The target was a DUF2383 domain-containing protein from Clostridium, or possibly one domain of it. Its site was a largely helical surface, with exposed hydrophobic side chains among polar and charged ones.

Target sequence: MDKKYIVNSLNELLQGIYIDINIFEDYIKHSKNEDVISQISKVRNDYQKHAYRICNIITDLGGNPIEIDNCVDINSYINIDATVIEKELLKKTCEAANNVLNLGCKLISDPNFINRESYTTINLMNKDYQKHINHIERYELYSSSFK

The starting design was a 94-residue minibinder: DDDDDRRRYFRRRRRRRRRFLRRSRRKFAFNILKLALREFKEDGGDLDYEEFKEAFVERLSDFRDFFDDEDEYEEVLEEALEKLEEEYEEIQEE

The binder's first helix ran along the site from the target's Leu141 to Ile114, and its second lay near the target's Arg116 and Tyr119. All structures and effects here came from comparing computed models, and none was measured. Each mutant was built on the best design so far, the template, and every mutation was in the binder.

The first mutant combined R13Y and F28D. Arg13 had formed salt bridges with the target's Glu137 and Glu140, while Phe28 lay against Ile108 and Tyr119. The calculation strongly disfavored the pair and gave no reliable binding mode. Lost charge pairing and a carboxylate on a hydrophobic patch were both plausible causes.

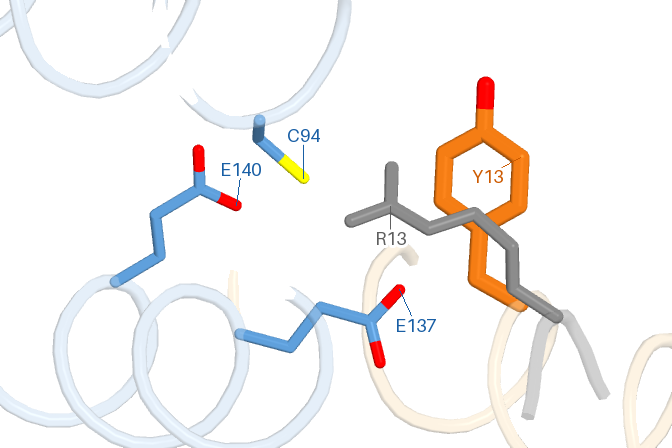
R13Y laid onto the template's pose near Cys94, Glu137 and Glu140, with the old side chain gray, the new one orange and target residues blue. In every panel, a dashed line is a polar contact in that particular model; the text follows the consensus of the predictions, so the two can differ.

Next came R7M, L21T and D65Y. Arg7 had grazed the target's Leu141, Leu21 had rested on Leu101 and Gln130, and Asp65 had a backbone hydrogen bond with Lys127. The modelled interaction got far weaker, with no trustworthy pose. Threonine may have been too short and polar to cover Leu101, though the mutations could not be separated.

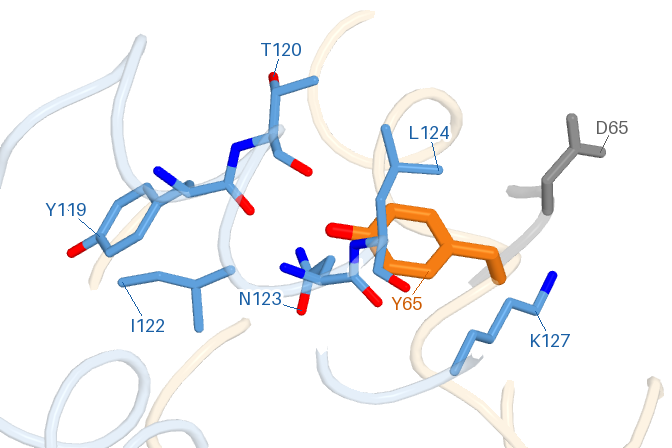
D65Y superimposed on the template's pose beside the target's Tyr119, Thr120, Asn123, Leu124 and Lys127.

R14L, R25H and I32L altered a salt bridge to the target's Glu137, a glancing contact with Gln130 and packing against Tyr119, respectively. This mutant was heavily disfavored by the calculation. It could not be placed with confidence, and the old contacts did not single out a cause.

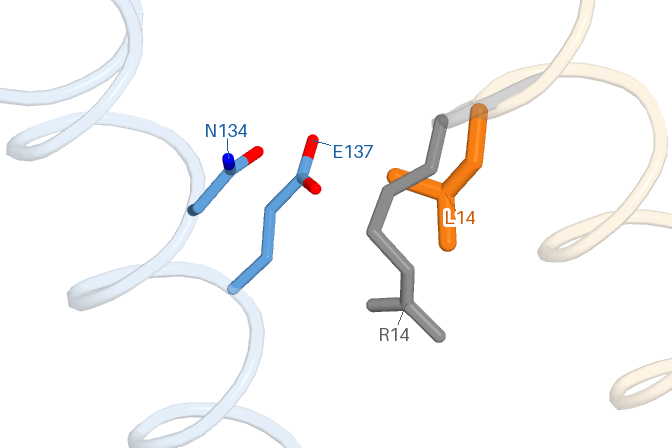
R14L overlaid on the template's pose, with the target's Asn134 and Glu137.

R14W was paired with N31Q. Arg14 had bridged to the target's Glu137, and Asn31 had hydrogen-bonded to the backbone of Ile108. A much weaker modelled interaction followed, without a dependable pose. Backbone hydrogen bonds demand precise geometry, so glutamine's extra methylene may have mattered, as may tryptophan's bulk.

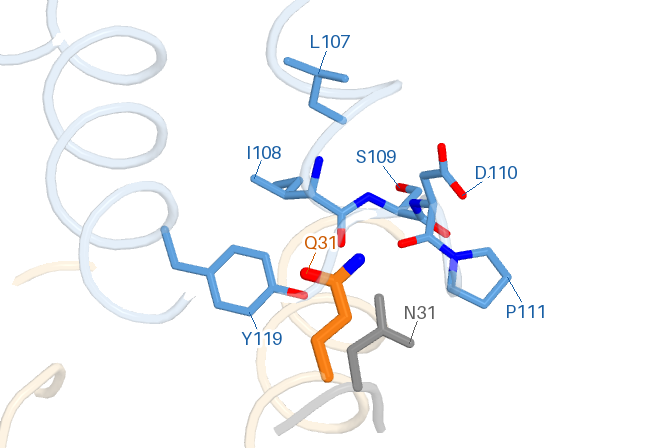
N31Q laid onto the template's pose near the target's Leu107 through Pro111 and Tyr119.

In the mutant with R6K and L35V, the old arginine had bonded to the backbone of the target's Glu140 and touched Ser144, and the leucine had covered Ile114. The calculation strongly disfavored it and left its placement uncertain. Valine, shorter and less suited to a helix, might have covered Ile114 poorly, but the lysine could also have contributed.

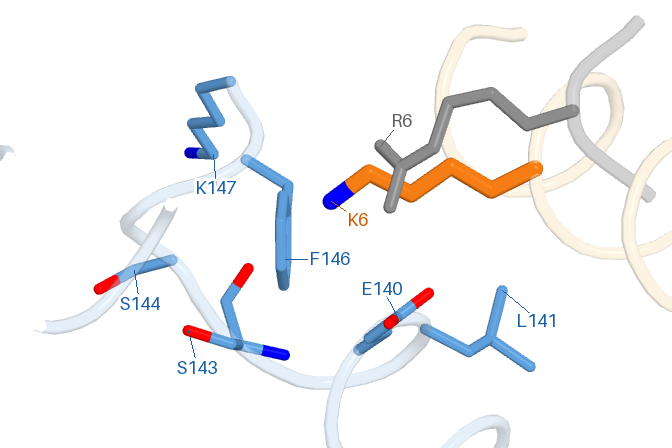
R6K with the target's Glu140, Leu141, Ser143 and Ser144.

L21M, I32L and D62E came together. Leu21 had contacted the target's Leu101 and Gln130, Ile32 had leaned on Tyr119, and Asp62 had paired with Arg116. The modelled interaction became far stronger, and this mutant became the template. Met21 kept both partners and added Asn126, Leu32 stayed on Tyr119, and Glu62 made no persistent contact. The binder's Arg17 also gained a hydrogen bond to Asn98, and its Ser24 reached Ile108. Methionine's flexible length may have seated the helix better, although no mutation was isolated. Evidently I32L, present in an earlier loss, was not harmful in every setting.

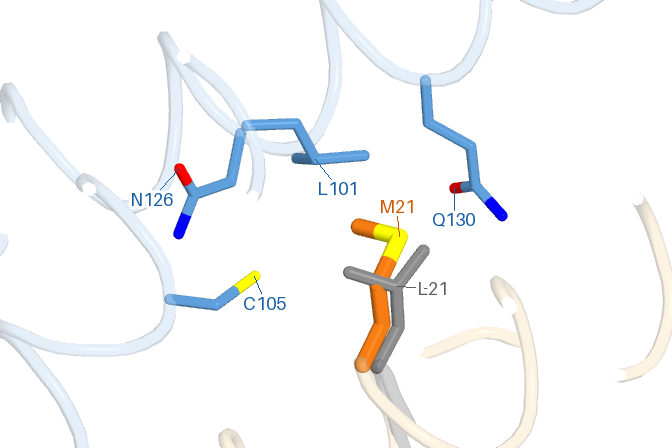
L21M among the target's Leu101, Cys105, Asn126 and Gln130.

F20S, R38K and D68F followed. Phe20 had lain across the target's Asn102 and Cys105, whereas Arg38 only brushed Met1 and Ile114, and Asp68 brushed Gln130. This combination was sharply disfavored by the calculation, and no convincing pose emerged. Removing the ring seemed the likeliest cause, since serine could cover little of that surface.

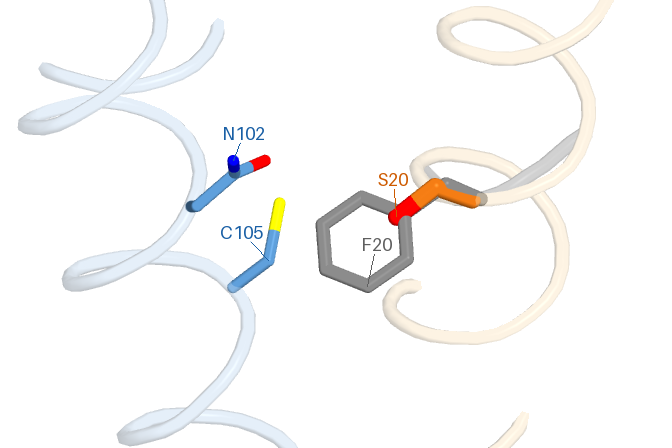
F20S facing the target's Asn102 and Cys105.

F28M and K34V changed the ring on the target's Ile108 and Tyr119 and a lysine that skimmed Pro111 and Ile114. The calculation favored this mutant, which replaced the template. Met28 retained both partners, Val34 settled against Ile114, and the binder's Asn31 gained a hydrogen bond to Tyr119, though its Phe63 lost Thr120. A pliable methionine may have fitted this hydrophobic patch better than a rigid ring, but the credit belonged to the pair.

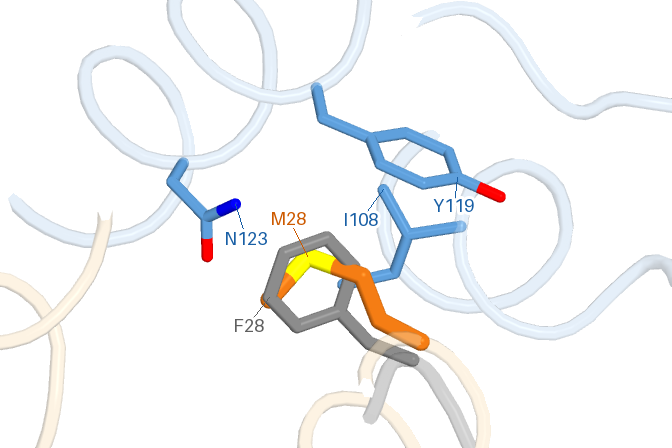
F28M against the target's Ile108, Tyr119 and Asn123.

R14L returned with K27N. Arg14 had paired with the target's Glu137, and Lys27 had rested on Ser109. The modelled interaction was essentially unchanged, so the template stayed. Asn27 still met Ser109, while Leu14 only grazed Asn134. The lost salt bridge appeared dispensable, perhaps because the binder's Arg13 and Arg17 also served Glu137.

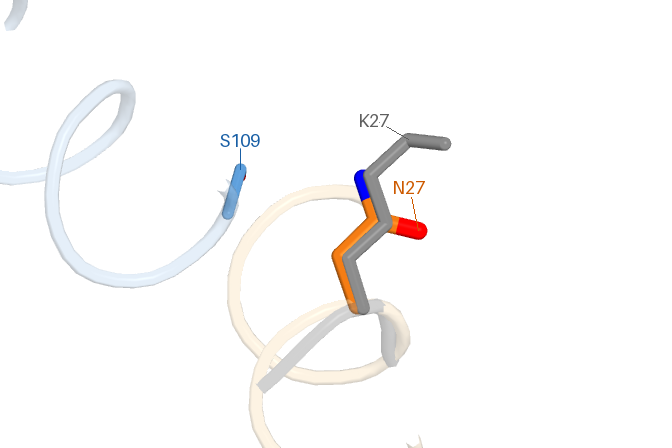
K27N beside the target's Ser109.

V34L and D65E lengthened a valine that sat on the target's Ile114 and an aspartate now only just reaching Lys127. The calculation was indifferent, and neither was kept. Leu34 made marginal contact with Ile114, Glu65 had no lasting partner, and the binder's Asn31 picked up Pro111. Both mutated positions seemed peripheral.

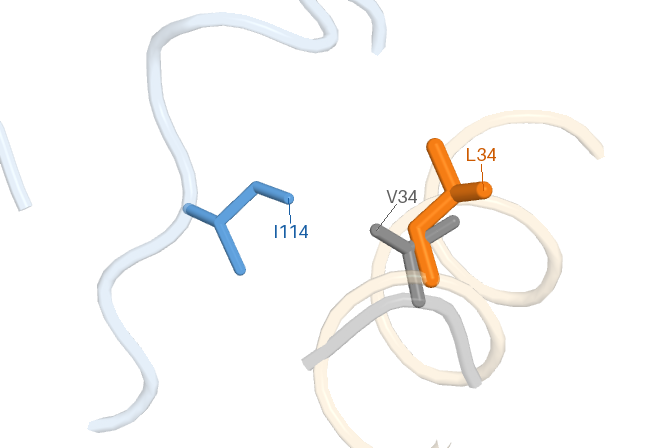
V34L next to the target's Ile114.

Another mutant carried R17K, L32E and R59K. Arg17 had hydrogen-bonded to the target's Asn98 and Asn134, lain along Leu101 and Ile133, and paired with Glu137. Leu32 had touched Tyr119, and Arg59 had pressed against the like-charged Arg116. The modelled interaction weakened greatly. Lys17 bonded to Asn98 and Asn102 and kept Leu101, but lost Ile133, Asn134 and Glu137. Lys59 remained near Arg116, which gained salt bridges from the binder's Glu32 and Glu39 while losing one that Glu62 made in this template. Lysine probably could not reproduce the guanidinium's network, and a charge against Tyr119 may have added to the cost.

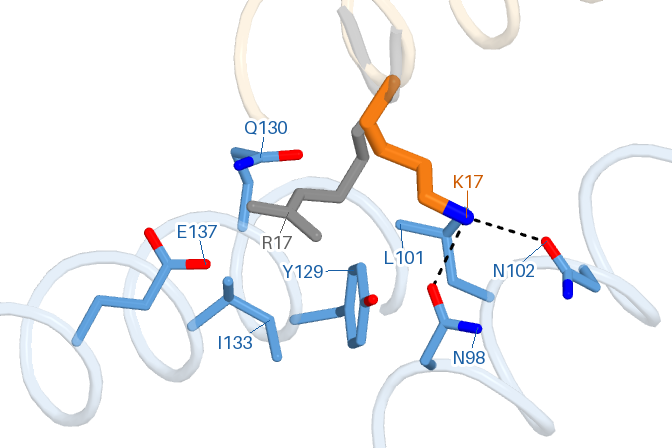
R17K among the target's Asn98, Leu101, Asn102, Ile133 and Glu137.

V34S, E62P and F66Y were then combined. Val34 had contacted the target's Ile114, Glu62 had bridged to Arg116, and Phe66 had covered Thr120, Asn123 and Leu124. The modelled interaction held about level, and the template was retained. Ser34 and Pro62 had no stable partners, while Tyr66 traded Thr120 for Lys127 and the binder's Asn31 added Pro111. Keeping an aromatic ring at 66 may have sufficed. The tolerance of Ser34 also hinted that Met28 had mattered more than Val34 in their joint gain.

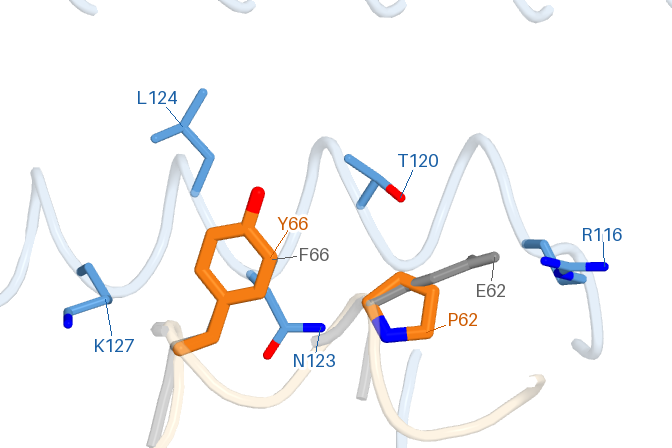
F66Y and E62P with the target's Arg116, Thr120, Asn123, Leu124 and Lys127.

With F10L, R25I and L35F, the old Phe10 had spanned the target's Glu137, Glu140 and Leu141, Arg25 had skimmed Ile108 and Asn123, and Leu35 had met Ile114. This mutant was disfavored by the calculation. Leu10 no longer reached Glu140, while Ile25 and Phe35 kept their predecessors' partners. The binder's Asn31 lost its bond to Tyr119 but touched Pro111, and its Ser24 bonded to Ser109. Reduced coverage at 10 or crowding near Asn31 could have explained the decline.

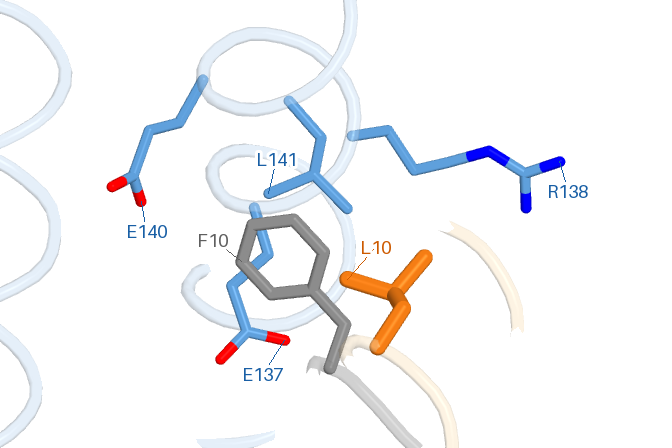
F10L near the target's Glu137, Arg138, Glu140 and Leu141.

R17Y, L32A and R38K replaced the arginine linking the target's Asn98, Asn134 and Glu137, the leucine on Tyr119, and an arginine with no regular partner. The modelled interaction was far weaker, with no credible pose. Tyrosine could not supply the salt bridge and alanine offered little packing surface, so either might have been responsible.

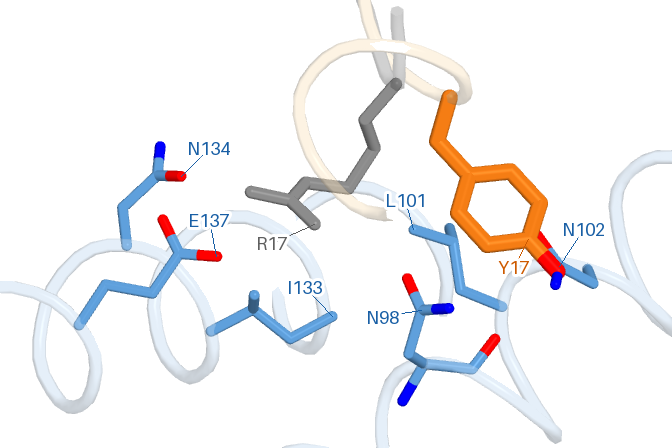
R17Y superimposed on the template's pose near the target's Asn98, Leu101, Ile133, Asn134 and Glu137.

R6K reappeared alongside L32K. Arg6 had bonded to the backbone of the target's Glu140 and touched Leu141, close to the like-charged Lys87, while Leu32 lay on Tyr119. The calculation disfavored this mutant by a wide margin and found no secure placement. Lys32 would have put a positive charge on a hydrophobic contact near Arg116, though Lys6 had now featured in two large losses.

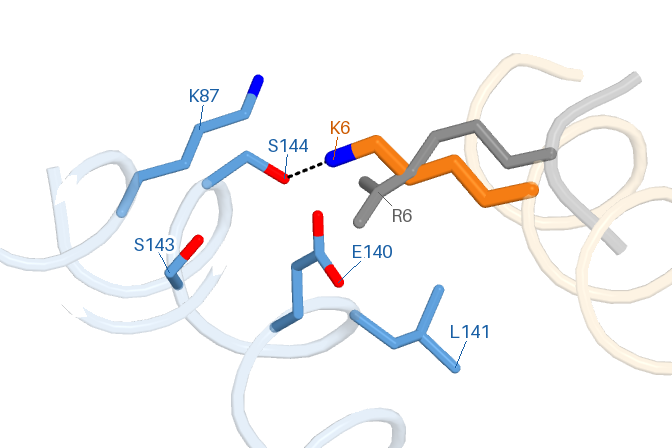
R6K with the target's Lys87, Glu140, Leu141, Ser143 and Ser144.

L32Q, L35Y and E62Y changed residues that had engaged the target's Tyr119, Ile114 and Arg116, respectively. The result was a much weaker modelled interaction. Tyr35 kept Ile114 and bonded to the backbone of Pro111, and Tyr62 lay on Arg116 and bonded to Thr120. However, Gln32 scarcely reached Tyr119, and the binder's Asn31, now touching Pro111, lost Ile114 and its bonds to the backbone of Ile108 and Asp110. The new contacts apparently could not repay those losses.

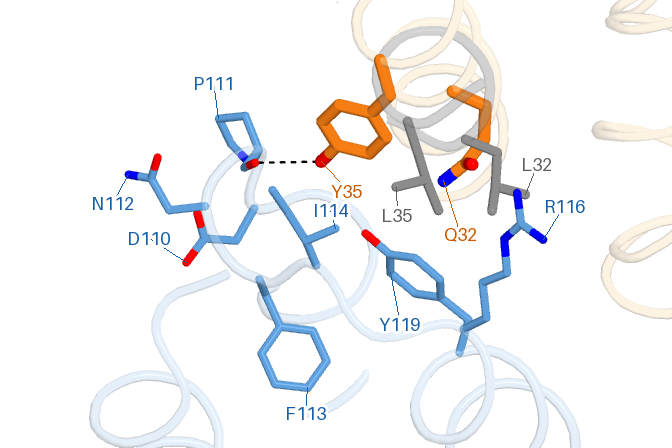
L35Y and L32Q near the target's Pro111, Ile114, Arg116 and Tyr119.

R6D, F52L and R59I removed arginines near the target's Lys87 and Arg116, the former also engaging Glu140 and Leu141, and a phenylalanine with no consistent target contact. The calculation showed no clear preference, leaving the template in place. Asp6 only brushed Leu141, Leu52 stayed uninvolved, and Ile59 rested on Arg116. The binder's Asn31 and Phe63 gained packing on Tyr119 and Thr120, respectively, while its Phe10 lost Glu140. Relief of charge repulsion may have offset the lost contacts, and Arg6 appeared replaceable.

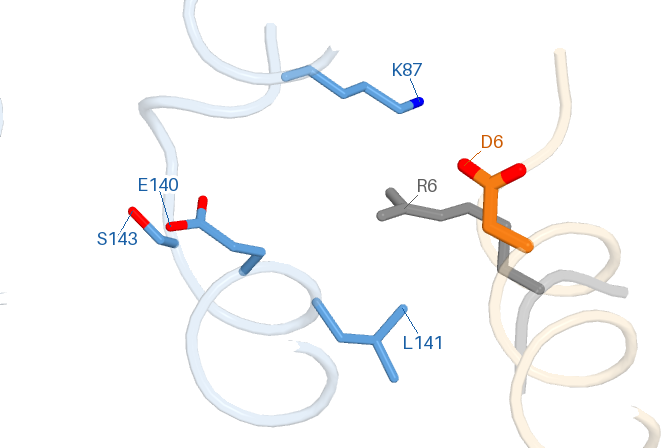
R6D beside the target's Lys87, Glu140, Leu141 and Ser143.

M28V was combined with F67Y. Met28 had lain against the target's Ile108 and Tyr119, and Phe67, in a loop, had no sustained partner. The modelled interaction got far weaker. Val28 kept both partners and Tyr67 gained none, but the binder shifted. Its Tyr9 and Phe10 moved onto Lys91 and its Arg6 paired with Glu140, while Phe10 lost Leu141, Arg13 lost Glu137, and Asn31 lost the Ile108 backbone. A short, branched valine may have seated the helix differently, although the tyrosine could not be excluded.

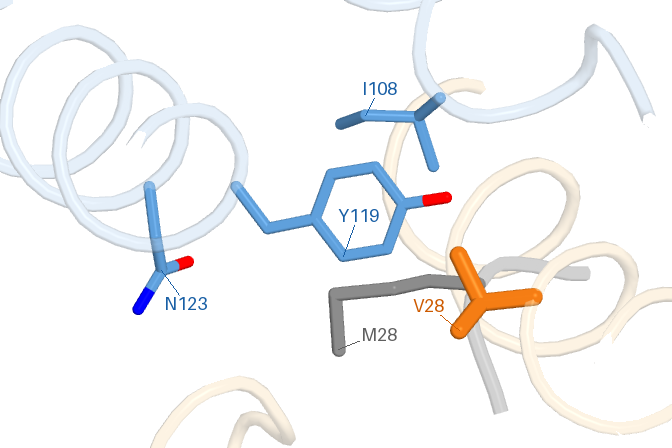
M28V with the target's Ile108, Tyr119 and Asn123.

The best design carried L21M, F28M, I32L, K34V and D62E. It had a confidently modelled interface and a far stronger predicted interaction than the start.

Its sequence was: DDDDDRRRYFRRRRRRRRRFMRRSRRKMAFNLLVLALREFKEDGGDLDYEEFKEAFVERLSEFRDFFDDEDEYEEVLEEALEKLEEEYEEIQEE

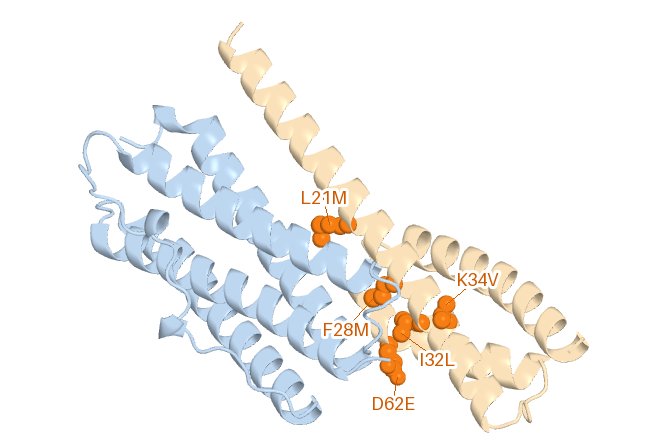
The final complex, with the target pale blue, the binder pale orange and side chains that differ from the start as orange spheres.

With the caution that mutations always came in groups, the predictions favored a first helix carrying substantial nonpolar side chains: Phe10 on the target's Leu141, Phe20 on Cys105, Met21 on Leu101, Met28 and Leu32 on Ile108 and Tyr119, and Leu35 on Ile114. They also favored two precise polar anchors, Arg17 among the target's Asn98, Asn134 and Glu137, and Asn31 against the backbone of Ile108 and Asp110. Binder positions 14, 27, 34, 59, 62 and 65 tolerated some change, and either phenylalanine or tyrosine served at 66. The calculation disfavored mutants that shortened 10, 20, 21 or 28, put a small, polar or charged residue at 32, or disturbed either anchor, even when they made new salt bridges or hydrogen bonds elsewhere.